# Nanobody variants against CbpM

The target is the chaperone modulatory protein CbpM from Rhodospirillales, and the binder is a nanobody (VHH).

Target sequence: MDRNDMDQHGARWRTEEVLATCRRVSSAQLTVWVERHWLRPRHEGTGFVFSAADMARLELICDLREDLALDDEAMPVVLSLLDTVYGLRRRLRVLAEAIGDLPPEARYLLQDELRKREEKEE

Starting nanobody: QLQLVESGGGLVQAGGSLRLSCTASGSTRRMGWFRQGPGKEREFVAVIFWKSGNTYYVDSVKGRFTISRDNAKNTLYLQMNSLKSEDTAVYYCAAVVLPFDMEKDYWGKGTRVTVSS

Modelled complex:
């Protein structure tokens, strides 16, 4: 199944709607965050269109600034690390699904071997 | 494993109101409502972010639907007013648990809403 079906179902917001809804970000801040690629909304015509995933990321950036007091230099590092963790988890999910699609005998052999390797670690 | 249980669906006349509920078995980062009409793809309806309380809606329901939650009960609500026949759908509760990882959405079984003329 797709990584985040909740965020892929066609909802869209323009910049003015974003600013009216999320009072934790100013117009100037939003512009800078897009320029820095902390947010990557789709460009349409003369403006930007934000998806549900973009809104989730906006809320995340706001949370990180308020709860952890991340400055502008730390934010891209944290966002990059989070993106990496998400990517690894997605790859593991795809692998697990592929293993589940194997013939039963092959799947059991592989799963058993993986369990043995995990038990040997430290 | 997070469990989501929806309730509150039913048959209602156009112009009427209905309130949907969804109880989560554990903490969530954000929760929302989606719907799937007959012969259509599932579409976004509304979402609430748990920390900020910010809410976002699809254009077709703005001003008519209100999403809310009760933190103590881990329960999400959707108040649906001025219902129209195009609101007929199975409504699904959805949640994201991990705060910085959108790896997996959790979904309820759905509750049917039928809006008659």
């Amino acid at each position: 199944m797709d990584r985040n079906d909740m965020d892929q179902h066609g909802a869209r917001w323009r910049t003015e709607e974003v600013l009216a809804t999320c009072r934790r970000v100013s117009s100037a801040q939003l512009t800078v965050w897009v320029e820095r690629h902390w947010l990557r909304p789709r460009h349409e015509g003369t403006g930007f269109v934000f998806s549900a995933a973009d809104m989730a990321r906006l809320e995340l950036i706001c949370d990180l600034r308020e709860d952890l007091a991340l400055d502008d230099e730390a934010m891209p590092v944290v966002l990059s690390l989070l993106d990496t963790v998400y990517g690894l988890r997605r790859r593991l999910r795809v692998l697990a699904e592929a293993i589940g699609d194997l013939p039963p005998e092959a799947r059991y052999l592989l799963q058993d071997e993986l369990r043995k390797r995990e038990e040997k670690e430290e | 494993q997070l469990q989501l249980v929806e309730s509150g669906g039913g048959l209602v006349q156009a112009g009427g109101s209905l309130r949907l509920s969804c109880t989560a078995s554990g903490s969530t980062r954000r929760m929302g409502w989606f719907r799937q009409g007959p012969g259509k793809e599932r579409e976004f309806v509304a979402v609430i972010f748990w920390k900020s309380g910010n809410t976002y809606y699809v254009d077709s329901v703005k001003g008519r639907f209100t999403i809310s939650r009760d933190n103590a009960k881990n329960t999400l609500y959707l108040q649906m007013n001025s219902l129209k026949s195009e609101d007929t759908a199975v409504y699904y509760c959805a949640a994201v648990v991990l705060p910085f990882d959108m790896e997996k959405d959790y979904w309820g079984k759905g509750t049917r809403v039928t809006v008659s003329s």

Numbering runs sequentially along each chain and follows no antibody scheme. The site spans the target's N-terminal region, including M6 and W13, a helical stretch carrying A56, L60 and the acidic E59, D63 and D67, and a helical surface around L82 and Y86.

All structures and outcomes here are computed predictions, and none has been tested at the bench. Each step alters the current lead, meaning the best design so far, and is compared with it.

## Step 1: Y56Q

Flag on Y56Q: a large predicted affinity gain. The binder's tyrosine lies against target W13, T21 and M55 and hydrogen-bonds to E59. In a shifted pose, glutamine sits against target A11 and W13 and hydrogen-bonds to E17 and the R12 backbone. Binder V47 replaces F44 against target W13, and binder F34 and F44 reach target G10.

The slimmer, flexible amide may suit the exposed backbone of this loop better than a rigid ring does. Y56Q is carried forward.

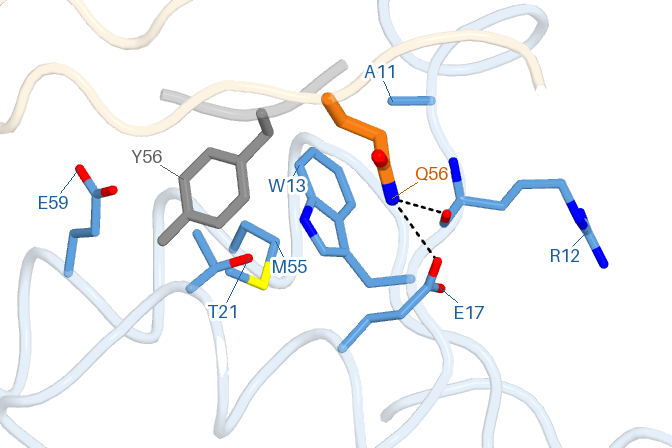
Y56Q, with the old side chain in gray, the new one in orange, and target residues including R12, W13, E17 and E59 in blue. In every panel, a dashed line is a polar contact in that particular model; some don't hold up in repeat predictions, and the text doesn't count them.

## Step 2: F49N, F100Y and M102G

With F49N, F100Y and M102G in place, the binder is predicted to fall far short of the current lead. Beforehand, binder F49 rests on target W13, A52, M55, A56 and E59, binder F100 on target L60, L82 and Y86, and binder M102 on target Y86. The variant cannot be placed reliably. Each change reduces hydrophobic character, a plausible cause, but this step cannot separate them.

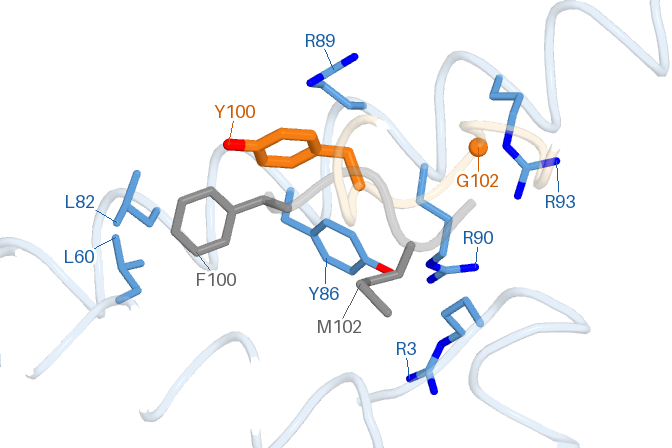
F100Y and M102G laid onto the earlier pose, near target L60, L82 and Y86.

## Step 3: F49N

Swapping in F49N alone is expected to leave a much weaker binder. Again no dependable pose emerges, so this change suffices for a loss like that of step 2. A small, polar asparagine probably cannot cover the largely nonpolar patch around target W13, M55 and A56. F49 stays.

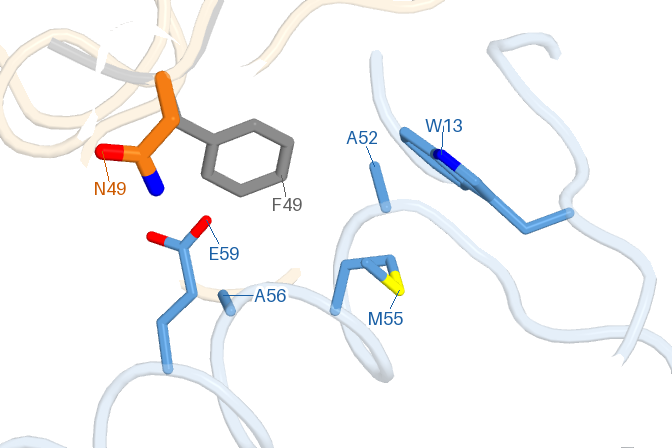
F49N laid onto the earlier pose, among target W13, A52, M55, A56 and E59.

## Step 4: V47N, A95W and V96I

Flag on V47N, A95W and V96I: a large predicted affinity loss. In the current lead, V47 touches target W13, while A95 and V96 only graze target M6, with V96 also near target N4. The variant has no trustworthy placement. Polarity beside W13 or crowding near M6 could be responsible, and none of the changes is kept.

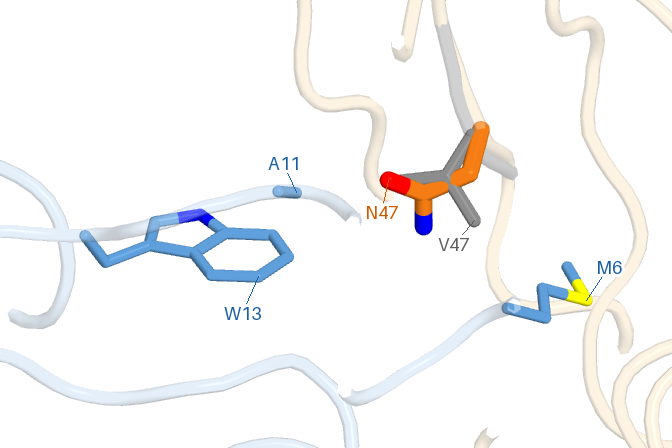
V47N laid onto the earlier pose, with target M6, A11 and W13.

## Step 5: F100P

With F100P in place, the binder is predicted to outbind the current lead. The ring's contacts with target L60, L82 and Y86 give way to a backbone hydrogen bond with target R89. The pose shifts: binder R29 meets target L60 and forms a salt bridge with D63, and binder R30 reaches target M6, while binder F34 and F44 leave target G10.

Proline restricts the backbone and may favor a loop shape that supports this arrangement. F100P joins Y56Q in the current lead.

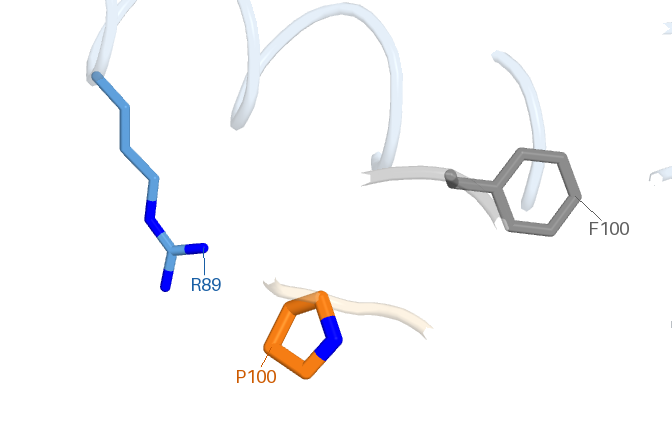
F100P and target R89, with the old binder laid onto the new pose.

## Step 6: P100D

Swapping in P100D is expected to weaken binding. Aspartate loses the backbone bond to target R89 and finds no lasting partner. Binder P99 and M102 also leave target L82 and L60, and binder R30 leaves target M6, although binder D105 gains a bond to the M6 backbone. A charged, less constrained residue may seat the loop poorly on this nonpolar surface. P100 stays.

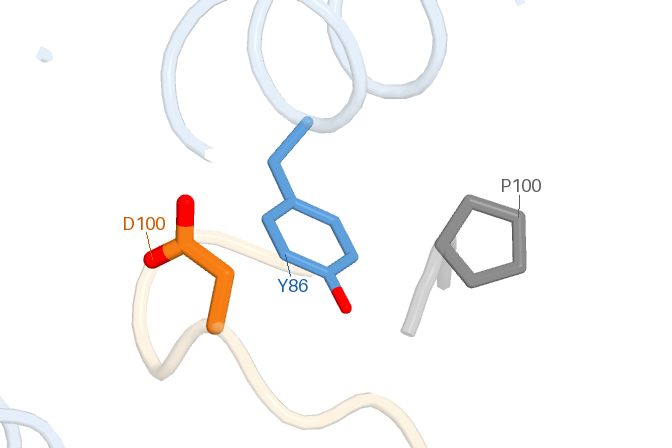
P100D and target Y86, with the old binder laid onto the new pose.

## Step 7: Q56V

Flag on Q56V: a steep drop in predicted affinity. In the current lead, Q56 hydrogen-bonds to target H9 and lies against H9 and W13. With valine, the complex cannot be modelled with confidence. Taken with step 1, this suggests that the position needs a slender side chain with a polar tip, since valine is short and cannot hydrogen-bond through its side chain. Q56 stays.

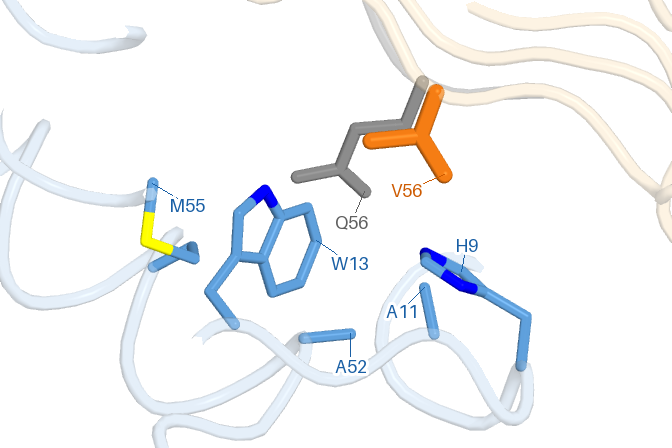
Q56V with target H9, A11, W13, A52 and M55.

## Step 8: P100Q

With P100Q in place, the modelled binder underperforms the current lead. Glutamine loses the bond to target R89 and makes no persistent contact. The pose shifts, restoring binder F34 and F44 to target G10 but undoing the binder's R29 and R30 gains from step 5. Since a neutral residue also loses, charge alone is unlikely to explain step 6. The change is dropped.

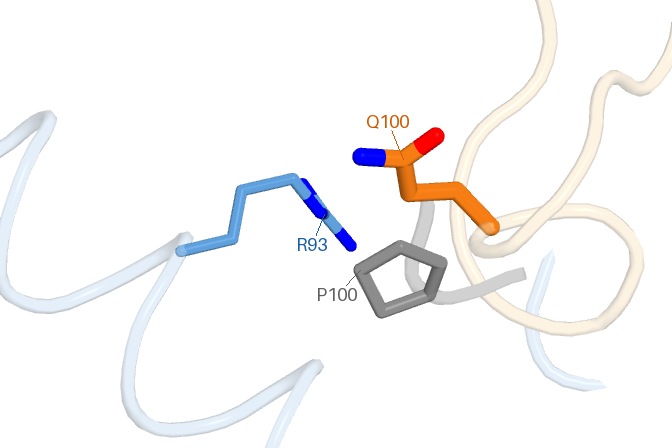
P100Q and target R93, with the old binder laid onto the new pose.

## Step 9: S52F, V96Q and P100V

Swapping in S52F, V96Q and P100V is predicted to give a far weaker binder. The original residues supply a hydrogen bond to target E59, contact with target M6 and the backbone bond to target R89, respectively. No reliable pose remains. Replacing a small hydroxyl beside E59 with a bulky ring could be costly, but any of the changes may contribute. All are set aside.

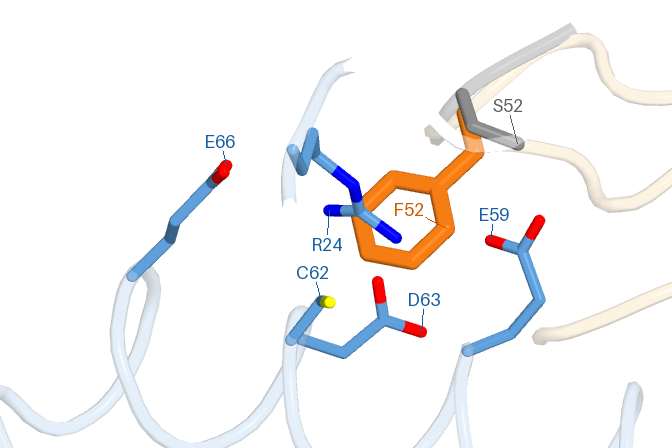
S52F laid onto the earlier pose, near target R24, E59 and D63.

## Step 10: A94M, V96L and D105H

Flag on A94M, V96L and D105H: a large computed loss of affinity. In the current lead, A94 brushes target M6, V96 rests against it, and D105 hydrogen-bonds to target N4 and the D5 backbone. The variant adopts a different pose in which none of these positions holds a contact.

Histidine removes a like-charge pairing with target D5, but lost hydrogen bonds or extra bulk near M6 may outweigh that relief. The current lead stands.

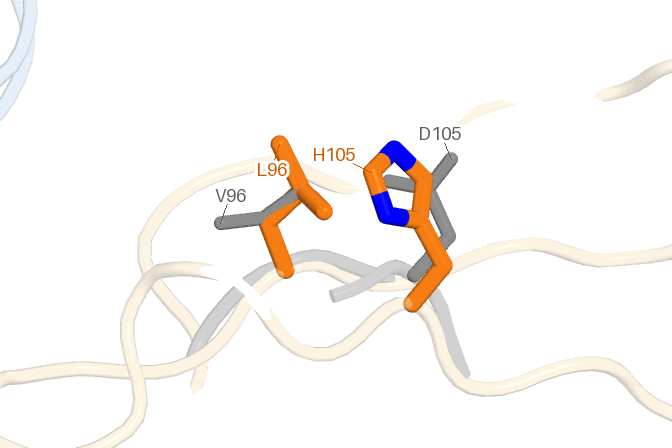
D105H and V96L, with the old binder laid onto the new pose and no target residue close enough to draw.

## Step 11: R29Y, N54S and E103D

With R29Y, N54S and E103D in place, predicted binding falls well below the current lead's. Binder Y29 trades arginine's salt bridge with target D63 for a hydrogen bond and leaves target L60. Binder S54 still bonds to target E59 and now bonds to the T21 backbone. Binder D103 keeps the salt bridge with target R89 but loses the backbone bond to N4.

Elsewhere, binder Q56 leaves target H9 and binder P99 leaves target L82. These losses may add up, but no single change can be blamed and none is kept.

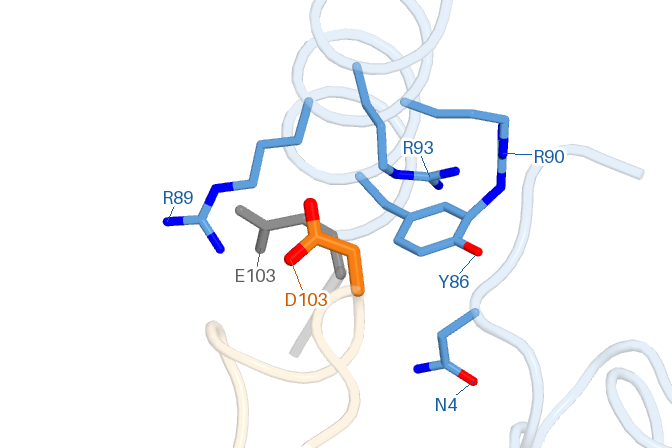
E103D with target N4, Y86, R89, R90 and R93.

## Step 12: V96T

Swapping in V96T is expected to weaken binding greatly. Threonine is about the size of valine and still touches target M6, but it brings a hydroxyl to a nonpolar contact. Binder R29 also loses its salt bridge with target D63, and binder K51 comes near the like-charged target R24. Burying the hydroxyl may be unfavorable, though the local contacts hardly explain so large a loss. V96 stays.

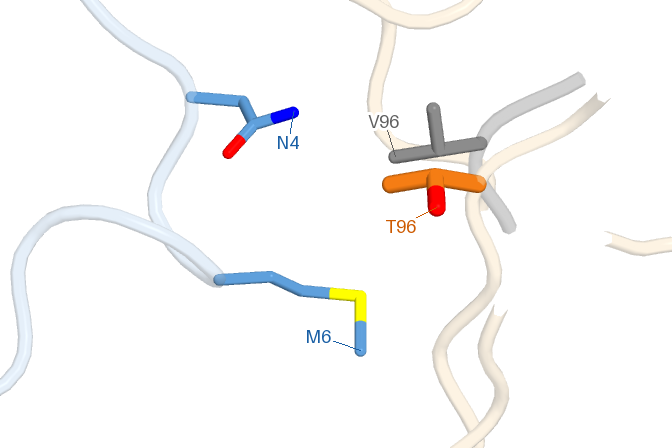
V96T with target N4 and M6.

## Step 13: R29N, P100F and E103D

Flag on R29N, P100F and E103D: a predicted affinity gain. Binder N29 gives up target L60 and D63 and only skims A56. The restored F100 again covers target L60, L82 and Y86. Binder D103 keeps the backbone bond to target N4 but leaves Y86 and R89. As the pose shifts, binder F34 and F44 return to target G10.

Phenylalanine lost to proline in step 5, so its value seems to depend on the residues at 29 and 103. E103D also appeared in the losing step 11, and credit belongs only to the combination. All three changes are carried forward.

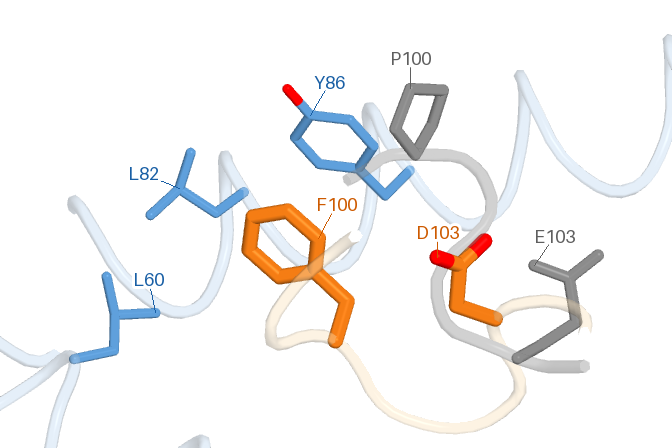
E103D and P100F with target L60, L82 and Y86, the old binder laid onto the new pose.

## Step 14: V96L

With V96L in place, the binder is predicted to trail the current lead by a wide margin. Leucine still touches target M6, but binder A94 and W107 lose their hold on it. The longer side chain may push the methionine away from these neighbors. Together with V96T, this suggests that both shape and polarity matter, and valine is retained.

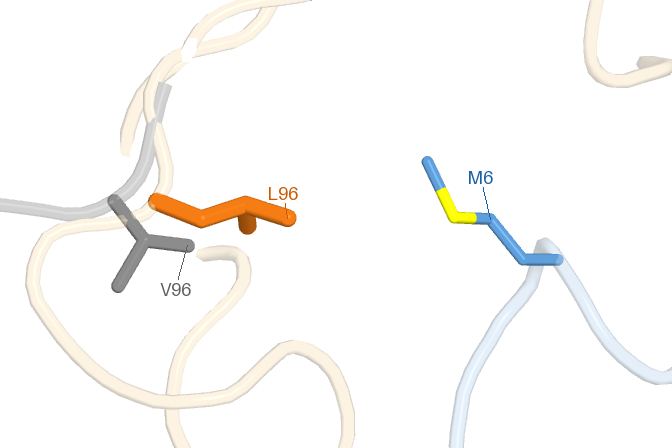
V96L and target M6, with the old binder laid onto the new pose.

## Step 15: F100L

Swapping in F100L is expected to leave an about equally good binder. Leucine keeps target Y86 but no longer reaches L60 or L82, and binder M102 takes over from L98 against that tyrosine. The ring's wider coverage appears dispensable in this setting. With no gain, F100 stays.

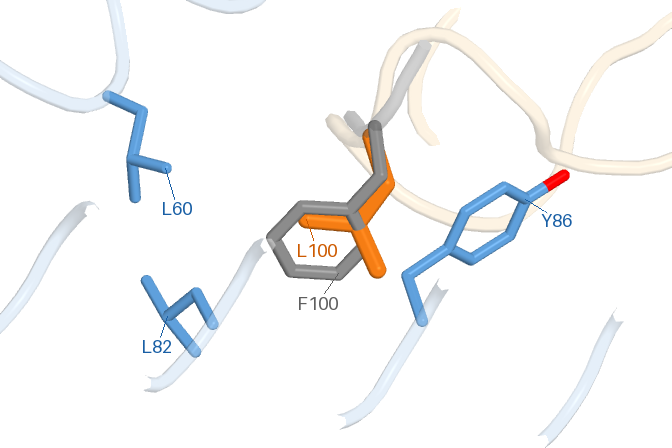
F100L with target L60, L82 and Y86.

## Step 16: F100M, D101L and D103E

Flag on F100M, D101L and D103E: little predicted effect on affinity. Binder M100 keeps only target Y86, as leucine did. Binder L101 exchanges a salt bridge with target R3 for contact with R57, and binder E103 preserves the backbone bond to target N4. The loop seems tolerant here, although opposing effects could cancel. The current lead is unchanged.

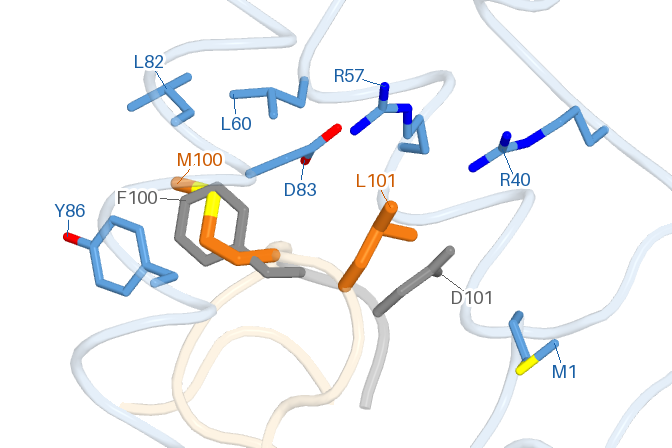
F100M and D101L with target residues including R57, L60, L82 and Y86.

## Step 17: D101F

With D101F in place, the modelled binder roughly matches the current lead. The salt bridge with target R3 disappears, the ring settles against target R57, and binder D105 gains contact with target M6. The new packing may offset the lost charge pair, or that pair may contribute little. D101 stays.

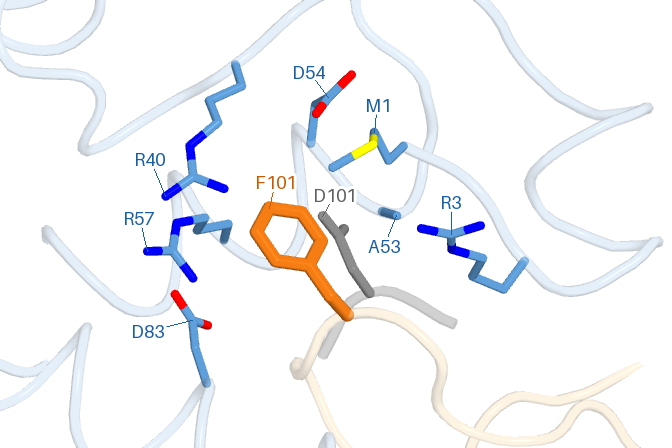
D101F with target residues including R3, D54 and R57.

## Step 18: M102E

Swapping in M102E is predicted to leave binding about the same. Methionine lies against target M1, D2 and R90, whereas glutamate makes a backbone hydrogen bond to target N4. The methionine's contacts, mostly at the tip of the target chain, are probably easy to replace. The change is not kept.

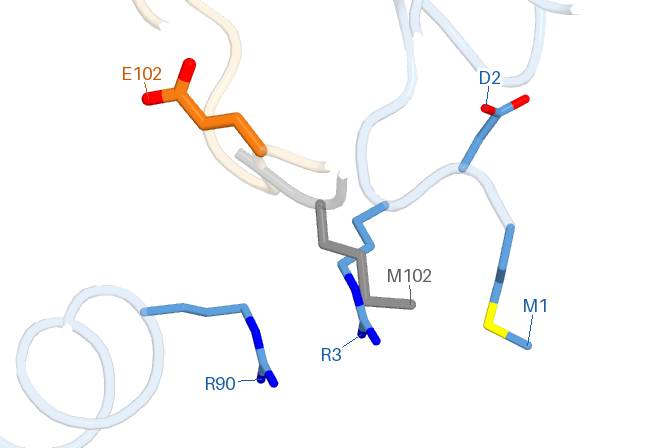
M102E with target M1, D2, R3 and R90.

## The resulting design

The best design overall comes from step 13. It differs from the start by R29N, Y56Q and E103D, has a confidently modelled interface, and is predicted to bind far better.

Final nanobody: QLQLVESGGGLVQAGGSLRLSCTASGSTNRMGWFRQGPGKEREFVAVIFWKSGNTQYVDSVKGRFTISRDNAKNTLYLQMNSLKSEDTAVYYCAAVVLPFDMDKDYWGKGTRVTVSS

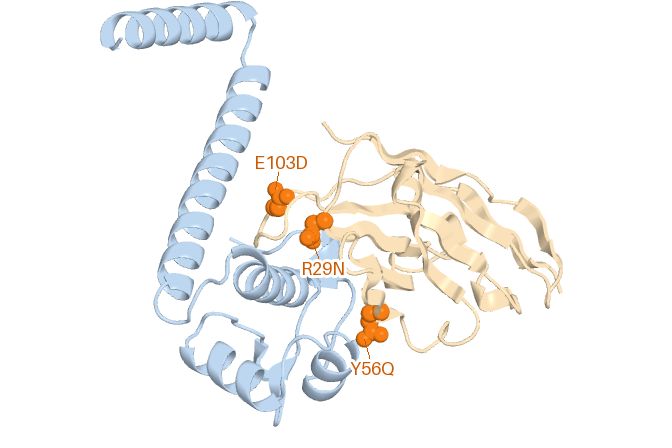
The whole final complex, with the target in pale blue, the binder in pale orange, and side chains that differ from the start as orange spheres.

## What CbpM wants from a binder

The predictions favor a close fit around target W13 and M6. Near W13, they favor phenylalanine at binder position 49, covering the patch that extends to target M55 and A56, and glutamine at 56, which can hydrogen-bond to the target's N-terminal region. Against M6, they favor a compact, nonpolar valine at binder 96, flanked by A94 and W107.

Along the target's acidic helix, the best model pairs binder K51 with target D63 and D67, and binder S52 and N54 with target E59, though no step isolates these contacts.

At binder 100, the preference depends on context: proline does best alongside R29 and E103, while phenylalanine and leucine do equally well alongside N29 and D103. Positions 101 and 102 accept both the acidic and the hydrophobic residues tried.

The predictions argue against a small polar residue at binder 49, tyrosine or valine at 56, a larger or more polar residue at 96, and aspartate or glutamine in place of proline at 100.